A nanobody against a bacterial NUDIX domain-containing protein

The surface that this nanobody covered on its target, a bacterial NUDIX domain-containing protein, included a pair of strands joined by a short loop near the N-terminus, neighboring strands with a further loop, and the end of the last helix. All structures and binding effects described here were computed, and none was measured in a laboratory.

Target sequence: MIATKACPIVLHSRHGIVHILAFKHPAAGHQLVKGTIEHGESSPEAAIRELCEESGICDAHVVSDLGLWNASYQEQIWSFQLCESGAELPDEWTFETSDDGGHTFAFYWHPLQRDLPEQCHPLFQSALREVRVRIGALTRPA

Starting nanobody sequence: QVQLVESGGGLVQPGRSLRLSCAASGYTLRLALVAWYRQAPGKQRELVASILGSSDIEYADSVKGRFTISRDNGKNTVYLQMNSLKPEDTAVYYCNVPLKNYWGQGTQVTVSS

Structure prediction before any mutation:
Amino acid sequence: MIATKACPIVLHSRHGIVHILAFKHPAAGHQLVKGTIEHGESSPEAAIRELCEESGICDAHVVSDLGLWNASYQEQIWSFQLCESGAELPDEWTFETSDDGGHTFAFYWHPLQRDLPEQCHPLFQSALREVRVRIGALTRPA
Amino acid sequence: QVQLVESGGGLVQPGRSLRLSCAASGYTLRLALVAWYRQAPGKQRELVASILGSSDIEYADSVKGRFTISRDNGKNTVYLQMNSLKPEDTAVYYCNVPLKNYWGQGTQVTVSS
């Protein structure tokens, strides 16, 4: 499989519970950050770029490649990239993006073990469930 | 196959220090959320500290400034440095990986004058 989309994953702990970075699109509902991998760009590079462009987190780096996922949607193959920010992030924030003529995305931390709230395209519910499995399966060296 | 083993507990006088260790086998702690919980007799288990990744750290208010959680990925081990111990810190301390619900057997800490 060849990746077509990069999906940066950022985790945060709140009271002993793992959370994942998510946002609400004003029209499309709840999502994870994702974007198209450009020609000549690696999946880690695309993940970092999309995280900065979509959320304003521009100091992150990839700490683990969580692998490829066939989304079974519009021939999309997602590359999940686990990232860490260099700075402490707020509990919530908004970010204005120029994508699709400009939108204000509302970022928040979502409990990893729960499905995203209603007004969520099935693509992102499926993506979250896949990330949940992959985070839970981070394995030891033999 | 997965095992979390706590060590470093004991009986100490108030004001002294202890360092707890949680060593894992069968599971890599480097990117996991790892937490220390404690349970005193007759009380509910409470979160003491947690570490996620390299720097996402949280402490209970009752231990802030006295306890420090850290990770040594080369030894696949998470530590809890407990300074300025008080009698109210007396409890069994447990290492936990919340996402997988893995728990150690616990190590007793007793702070007694």
């Amino acid at each position: 499989m060849i990746a077509t989309k990069a999906c940066p994953i950022v985790l945060h702990s709140r009271h002993g519970i793992v959370h994942i970075l998510a946002f609400k699109h004003p029209a499309a509902g709840h999502q994870l950050v994702k974007g198209t991998i450009e020609h000549g760009e690696s999946s880690p590079e695309a993940a970092i770029r999309e995280l900065c462009e979509e959320s304003g987190i521009c100091d992150a780096h990839v700490v683990s490649d969580l692998g490829l996922w066939n989304a079974s949607y519009q021939e999309q193959i997602w590359s999940f990239q686990l990232c860490e920010s260099g700075a402490e992030l707020p509990d919530e924030w908004t970010f204005e993006t120029s994508d699709d003529g400009g939108h204000t995305f509302a970022f928040y931390w979502h409990p990893l073990q729960r499905d995203l709230p209603e007004q969520c395209h099935p693509l992102f519910q499926s993506a979250l469930r896949e990330v949940r499995v992959r985070i839970g399966a981070l394995t030891r060296p033999a | 196959q997965v095992q979390l083993v706590e060590s470093g507990g004991g009986l100490v006088q108030p004001g002294r220090s202890l360092r707890l260790s949680c060593a894992a086998s069968g599971y890599t702690l480097r990117l996991a959320l790892v937490a220390w919980y404690r349970q005193a007799p007759g009380k509910q288990r409470e979160l003491v500290a947690s570490i996620l990744g390299s720097s996402d750290i949280e402490y209970a208010d009752s231990v802030k400034g006295r306890f420090t959680i850290s990770r040594d990925n080369g030894k696949n081990t998470v530590y809890l440095q407990m300074n300025s111990l008080k009698p109210e810190d007396t409890a069994v301390y447990y290492c936990n990986v919340p996402l997988k619900n893995y728990w150690g057997q616990g190590t007793q800490v007793t702070v007694s004058s």

Residues are numbered sequentially along each chain, without an antibody numbering scheme. At the start, the binder's CDR1 lay against target V63, L138 and T139, and its L33 rested on target S13 and G16 through V18. CDR2 ran along target L11 through H15 and reached E84, while CDR3 met target V18, L112, Q113 and G136. Each variant was made from the best design so far, called the parent, and compared with it.

The first variant combined G53N in CDR2 with K100G in CDR3, and its predicted affinity was raised. Binder G53 had only grazed target E84, whereas asparagine supplied a side chain to rest against it. Removing the lysine gave up a contact with target G136. Nearby, binder S54 lost its hydrogen bonds to target E84 and L52 left target S13, but binder S50 and S55 gained bonds to target S13 and the G86 backbone, respectively. Neither swap could be credited alone, and both passed into the new parent.

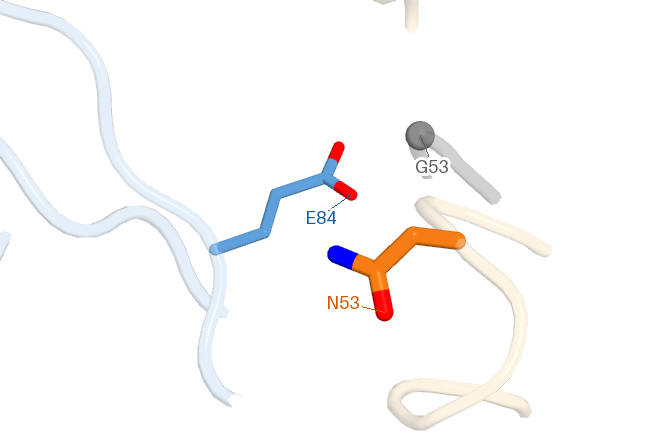
G53N beside target E84, with the old side chain gray, the new one orange and target residues blue. Throughout, dashed lines are the polar contacts of just the one model drawn; the text follows the consensus of the predictions, so the two can differ.

The computed effect of G26M and T28S in CDR1, together with S50A in CDR2, was favorable. Binder position 26 still only brushed target P141, and position 28 kept its backbone hydrogen bond to target T139. Alanine could not make the bond from binder S50 to target S13, but binder E58 now bonded to that serine and to the target G16 backbone. Removing a competing hydroxyl may have freed S13 for the glutamate. All three swaps were kept.

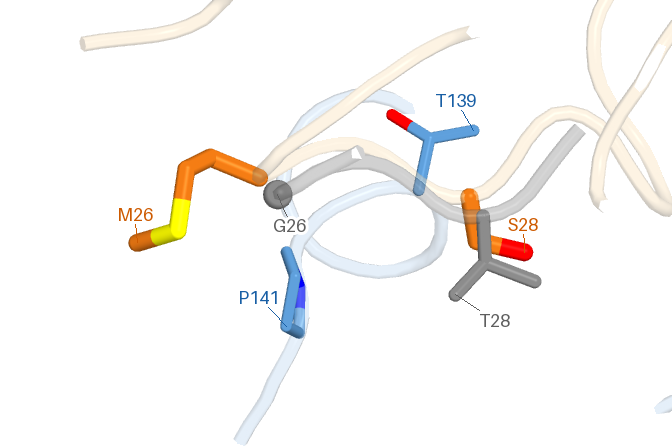
T28S and G26M with target T139 and P141.

What A32S in CDR1 and S55I in CDR2 did to modelled binding was leave it about as it was. Binder position 32 remained at the fringe of target T139. Isoleucine at 55 traded a hydrogen bond to the target G86 backbone for wider packing over S85, G86 and A87, perhaps an even exchange. The parent was retained.

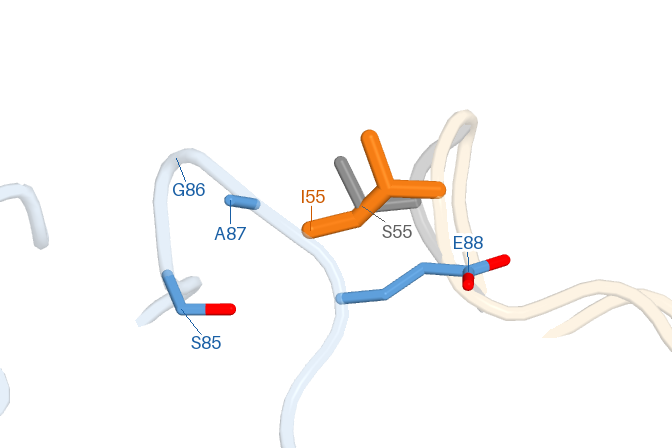
S55I beside target S85, G86, A87 and E88.

With S55I paired instead with N101D in CDR3, predicted affinity was neither appreciably raised nor lowered. The isoleucine again gave up the hydrogen bond and this time packed only on target A87. Binder position 101 had no lasting target contact as either amide or acid, and the parent stood.

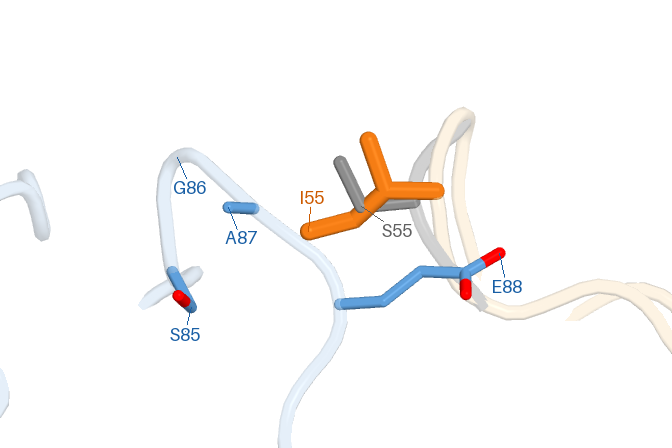
S55I with the target segment S85 through E88.

For S28T and L31F in CDR1 with S55N in CDR2, the expected effect on binding was essentially null. Phenylalanine extended binder position 31 from target L138 onto V63, S64 and L82. Threonine added packing on target P141, asparagine bonded to the backbones of target S85 and G86, and binder R30 formed a salt bridge with target E84. Why these additions brought no gain was unclear, and the swaps were dropped.

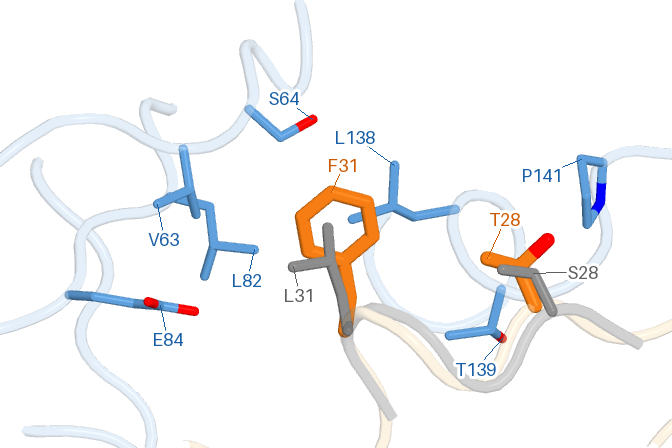
L31F and S28T among target V63, S64, L82, E84, L138, T139 and P141.

What L33Y in CDR1 and D56S in CDR2 did to predicted binding was weaken it greatly, leaving no reliable model of the complex. In the parent, binder L33 fitted against target S13, G16, I17 and V18, while binder D56 hydrogen-bonded to target H12 and the S13 backbone. Tyrosine may have been too bulky for the first site, or serine too short and uncharged for the second. Both swaps were discarded.

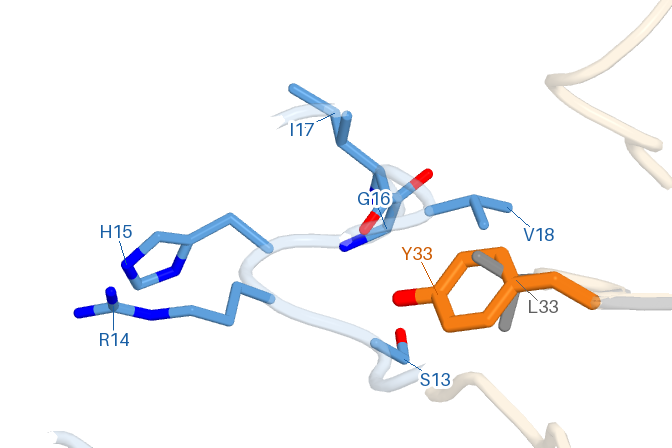
L33Y laid onto the parent's pose, against target S13 through V18.

When M26F in CDR1 accompanied D56Y in CDR2, computed affinity was sharply lowered, and again the binder could not be placed with confidence. Binder M26 had made only glancing contact with target P141, so suspicion fell more on position 56, where a large ring replaced the small carboxylate bonded to target H12 and S13. The parent remained.

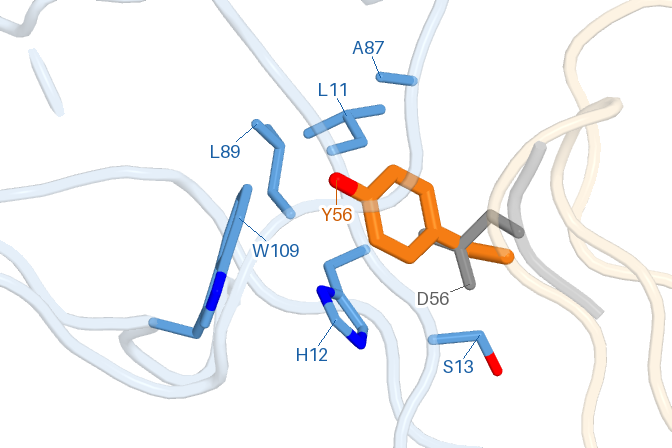
D56Y with target L11, H12, S13, A87, L89 and W109.

The modelled effect of Y27N and L31T in CDR1 with Y102S in CDR3 was unfavorable. Binder Y27 had packed on and bonded to target T139, whereas asparagine made only a backbone bond to target R140. Threonine at 31 touched target L82 in place of L138, and serine at 102 lost the tyrosine's bond to target R140. Binder S28 also lost its bond to target T139. Shrinking three side chains probably loosened the hold on the helix end, and the variant was set aside.

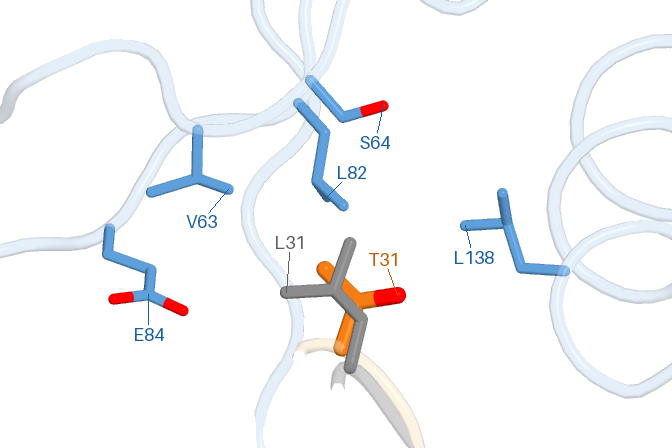
L31T near target V63, S64, L82, E84 and L138.

What S28T in CDR1, with A50S and D56N in CDR2, did to expected binding was weaken it. Binder position 28 kept its backbone bond, and the restored serine at 50 hardly reached target S13. Asparagine at 56 still bonded to both target H12 and S13, so lost hydrogen bonds there did not explain the decline. The missing negative charge may have mattered beside a histidine, although the two reversions could also have contributed. None was adopted.

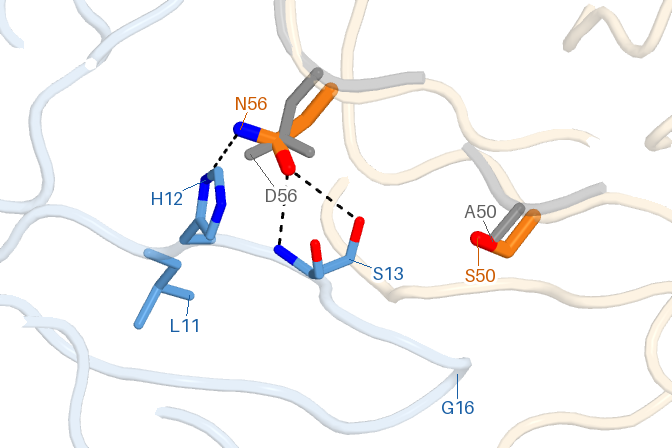
D56N and A50S with target L11, H12, S13 and G16.

With Y27F in CDR1 and S55Y in CDR2, predicted affinity was raised. Phenylalanine lost the hydrogen bond to target T139 but kept the packing. Tyrosine at 55 preserved the bond to the target G86 backbone and lay over G86 and A87, small residues that leave room for a ring. Binder M26 gained a backbone bond to target A142, and binder Y102 now packed on and bonded to target T139. These gains apparently outweighed the loss of the bond from binder S28 to T139 and of binder L99's contacts with target L112 and Q113. This variant became the parent.

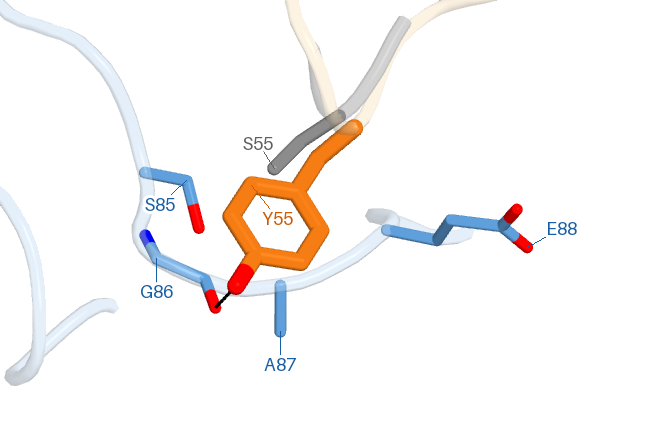
S55Y beside target S85, G86, A87 and E88.

The computed effect of L31F in CDR1 with D56N in CDR2 was unfavorable. Phenylalanine added target S64 and L82 to the leucine's contacts, and asparagine preserved the aspartate's hydrogen bonds. Binder S28 regained its bond to target T139, but binder M26, L99 and Y102 lost links to target A142, V18 and the T139 backbone, respectively. Since L31F had earlier appeared in a neutral variant, the lost charge at 56 was the likelier cause. The parent was kept.

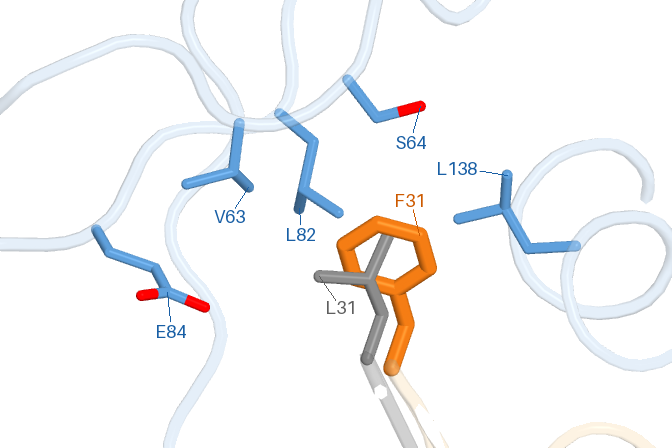
L31F among target V63, S64, L82, E84 and L138.

What F27Q in CDR1 and L99I in CDR3 did to predicted binding was leave it roughly unchanged. Glutamine only skimmed target T139, where the ring had packed. Isoleucine kept the contact with target V18 and added a backbone bond to T139, as binder Y102 lost its own bond there. New packing by binder V97 on target T139 and binder Q3 on target P141 may have compensated for the ring. Neither swap was carried forward.

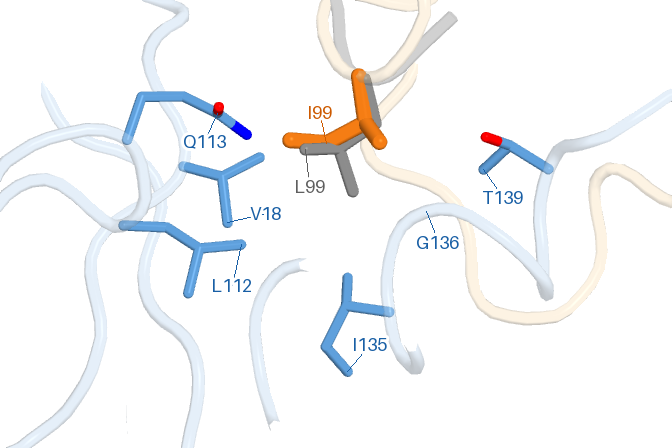
L99I with target V18, L112, Q113, I135, G136 and T139.

When A50Q and D56Y in CDR2 were joined by G100Y in CDR3, modelled affinity was greatly lowered, and no dependable pose emerged. Binder A50 had lightly touched target S13 and G16, and binder G100 had grazed target T139, so larger side chains may have crowded either spot. The aspartate's bonds to target H12 and S13 were also at stake again. The parent stayed.

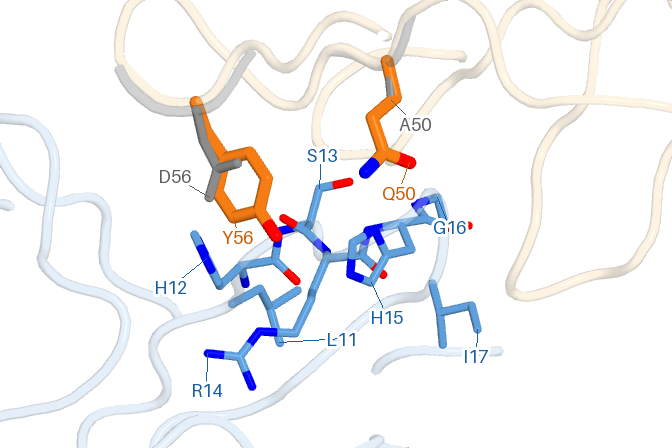
D56Y and A50Q laid onto the parent's pose, along target L11 through I17.

For M26V in CDR1 and Y55I in CDR2, the predicted effect was close to null. Valine kept both the packing on target P141 and the bond to target A142, which required only backbone atoms. Isoleucine lost the bond to target G86 but packed on S85 and A87, while binder L99 gained contacts with target L112 and T139. Tyrosine thus seemed dispensable at 55, though the parent was retained.

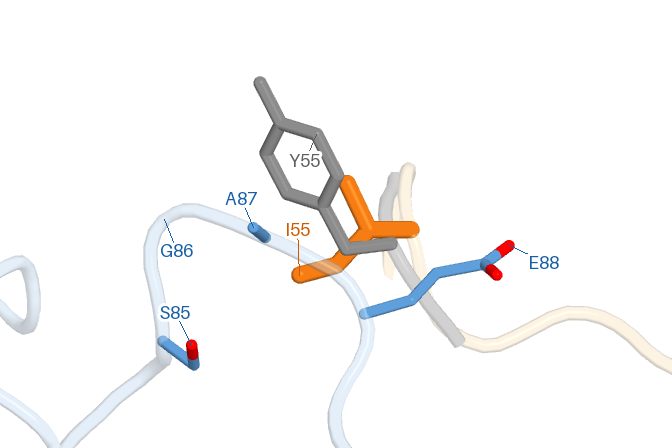
Y55I beside target S85, G86, A87 and E88.

What L52I in CDR2 and P98K in CDR3 did to computed binding was weaken it severely, with no trustworthy placement of the binder. Binder L52 had packed on target L11 and H12, a fit that isoleucine's branch nearer the backbone may have spoiled. Binder P98 had scarcely met target G16, but a flexible, charged lysine could have altered the shape of CDR3. Both swaps were rejected.

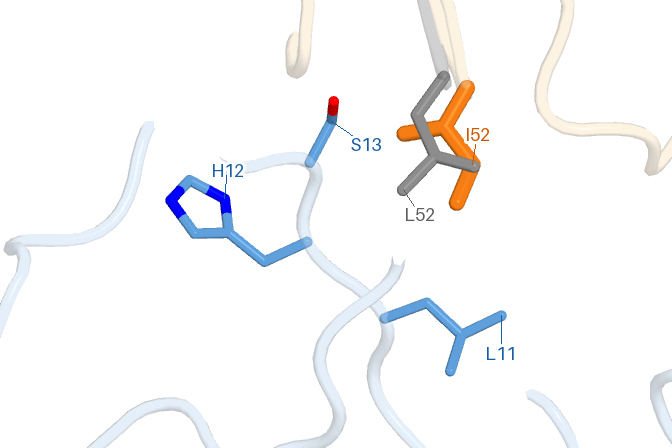
L52I against target L11, H12 and S13.

The best design overall was the variant that introduced Y27F and S55Y, which also carried G26M, T28S, S50A, G53N and K100G. Its predicted binding was far better than that of the starting nanobody, and its interface was modelled with confidence.

Final nanobody sequence: QVQLVESGGGLVQPGRSLRLSCAASMFSLRLALVAWYRQAPGKQRELVAAILNSYDIEYADSVKGRFTISRDNGKNTVYLQMNSLKPEDTAVYYCNVPLGNYWGQGTQVTVSS

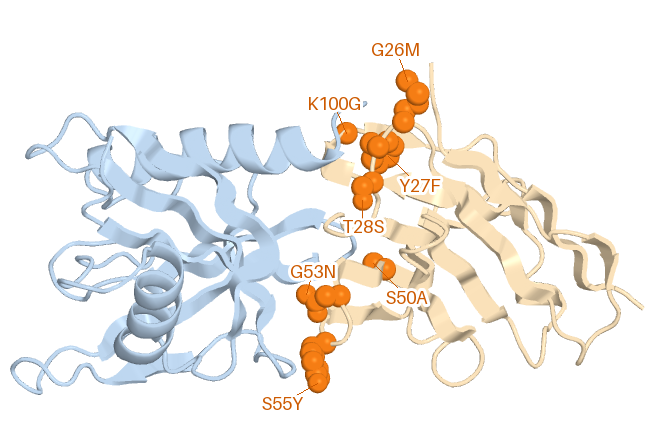
The final complex, with the target pale blue, the binder pale orange and side chains that differ from the start as orange spheres.

The predictions favored a binder centered on target L11 through V18, with polar bonds from binder D56 and E58 and leucine packing from positions 33, 47 and 52. Aspartate at 56 had the most consistent support, since every variant replacing it fared worse, although it was never swapped alone. Around the target's last helix, they favored sizeable side chains: leucine or phenylalanine at binder position 31 against V63 and L138, and tyrosine at 102 beside T139, with a ring at 27 useful but apparently replaceable. Binder position 99 took leucine or isoleucine against target V18, asparagine at 53 suited target E84, and position 55 accepted both polar and nonpolar residues. The changes to avoid, each tested only in combination, were removing the charge at 56, adding bulk at 33, 50 or 100, disturbing L52 and P98, and shrinking positions 27, 31 and 102 together.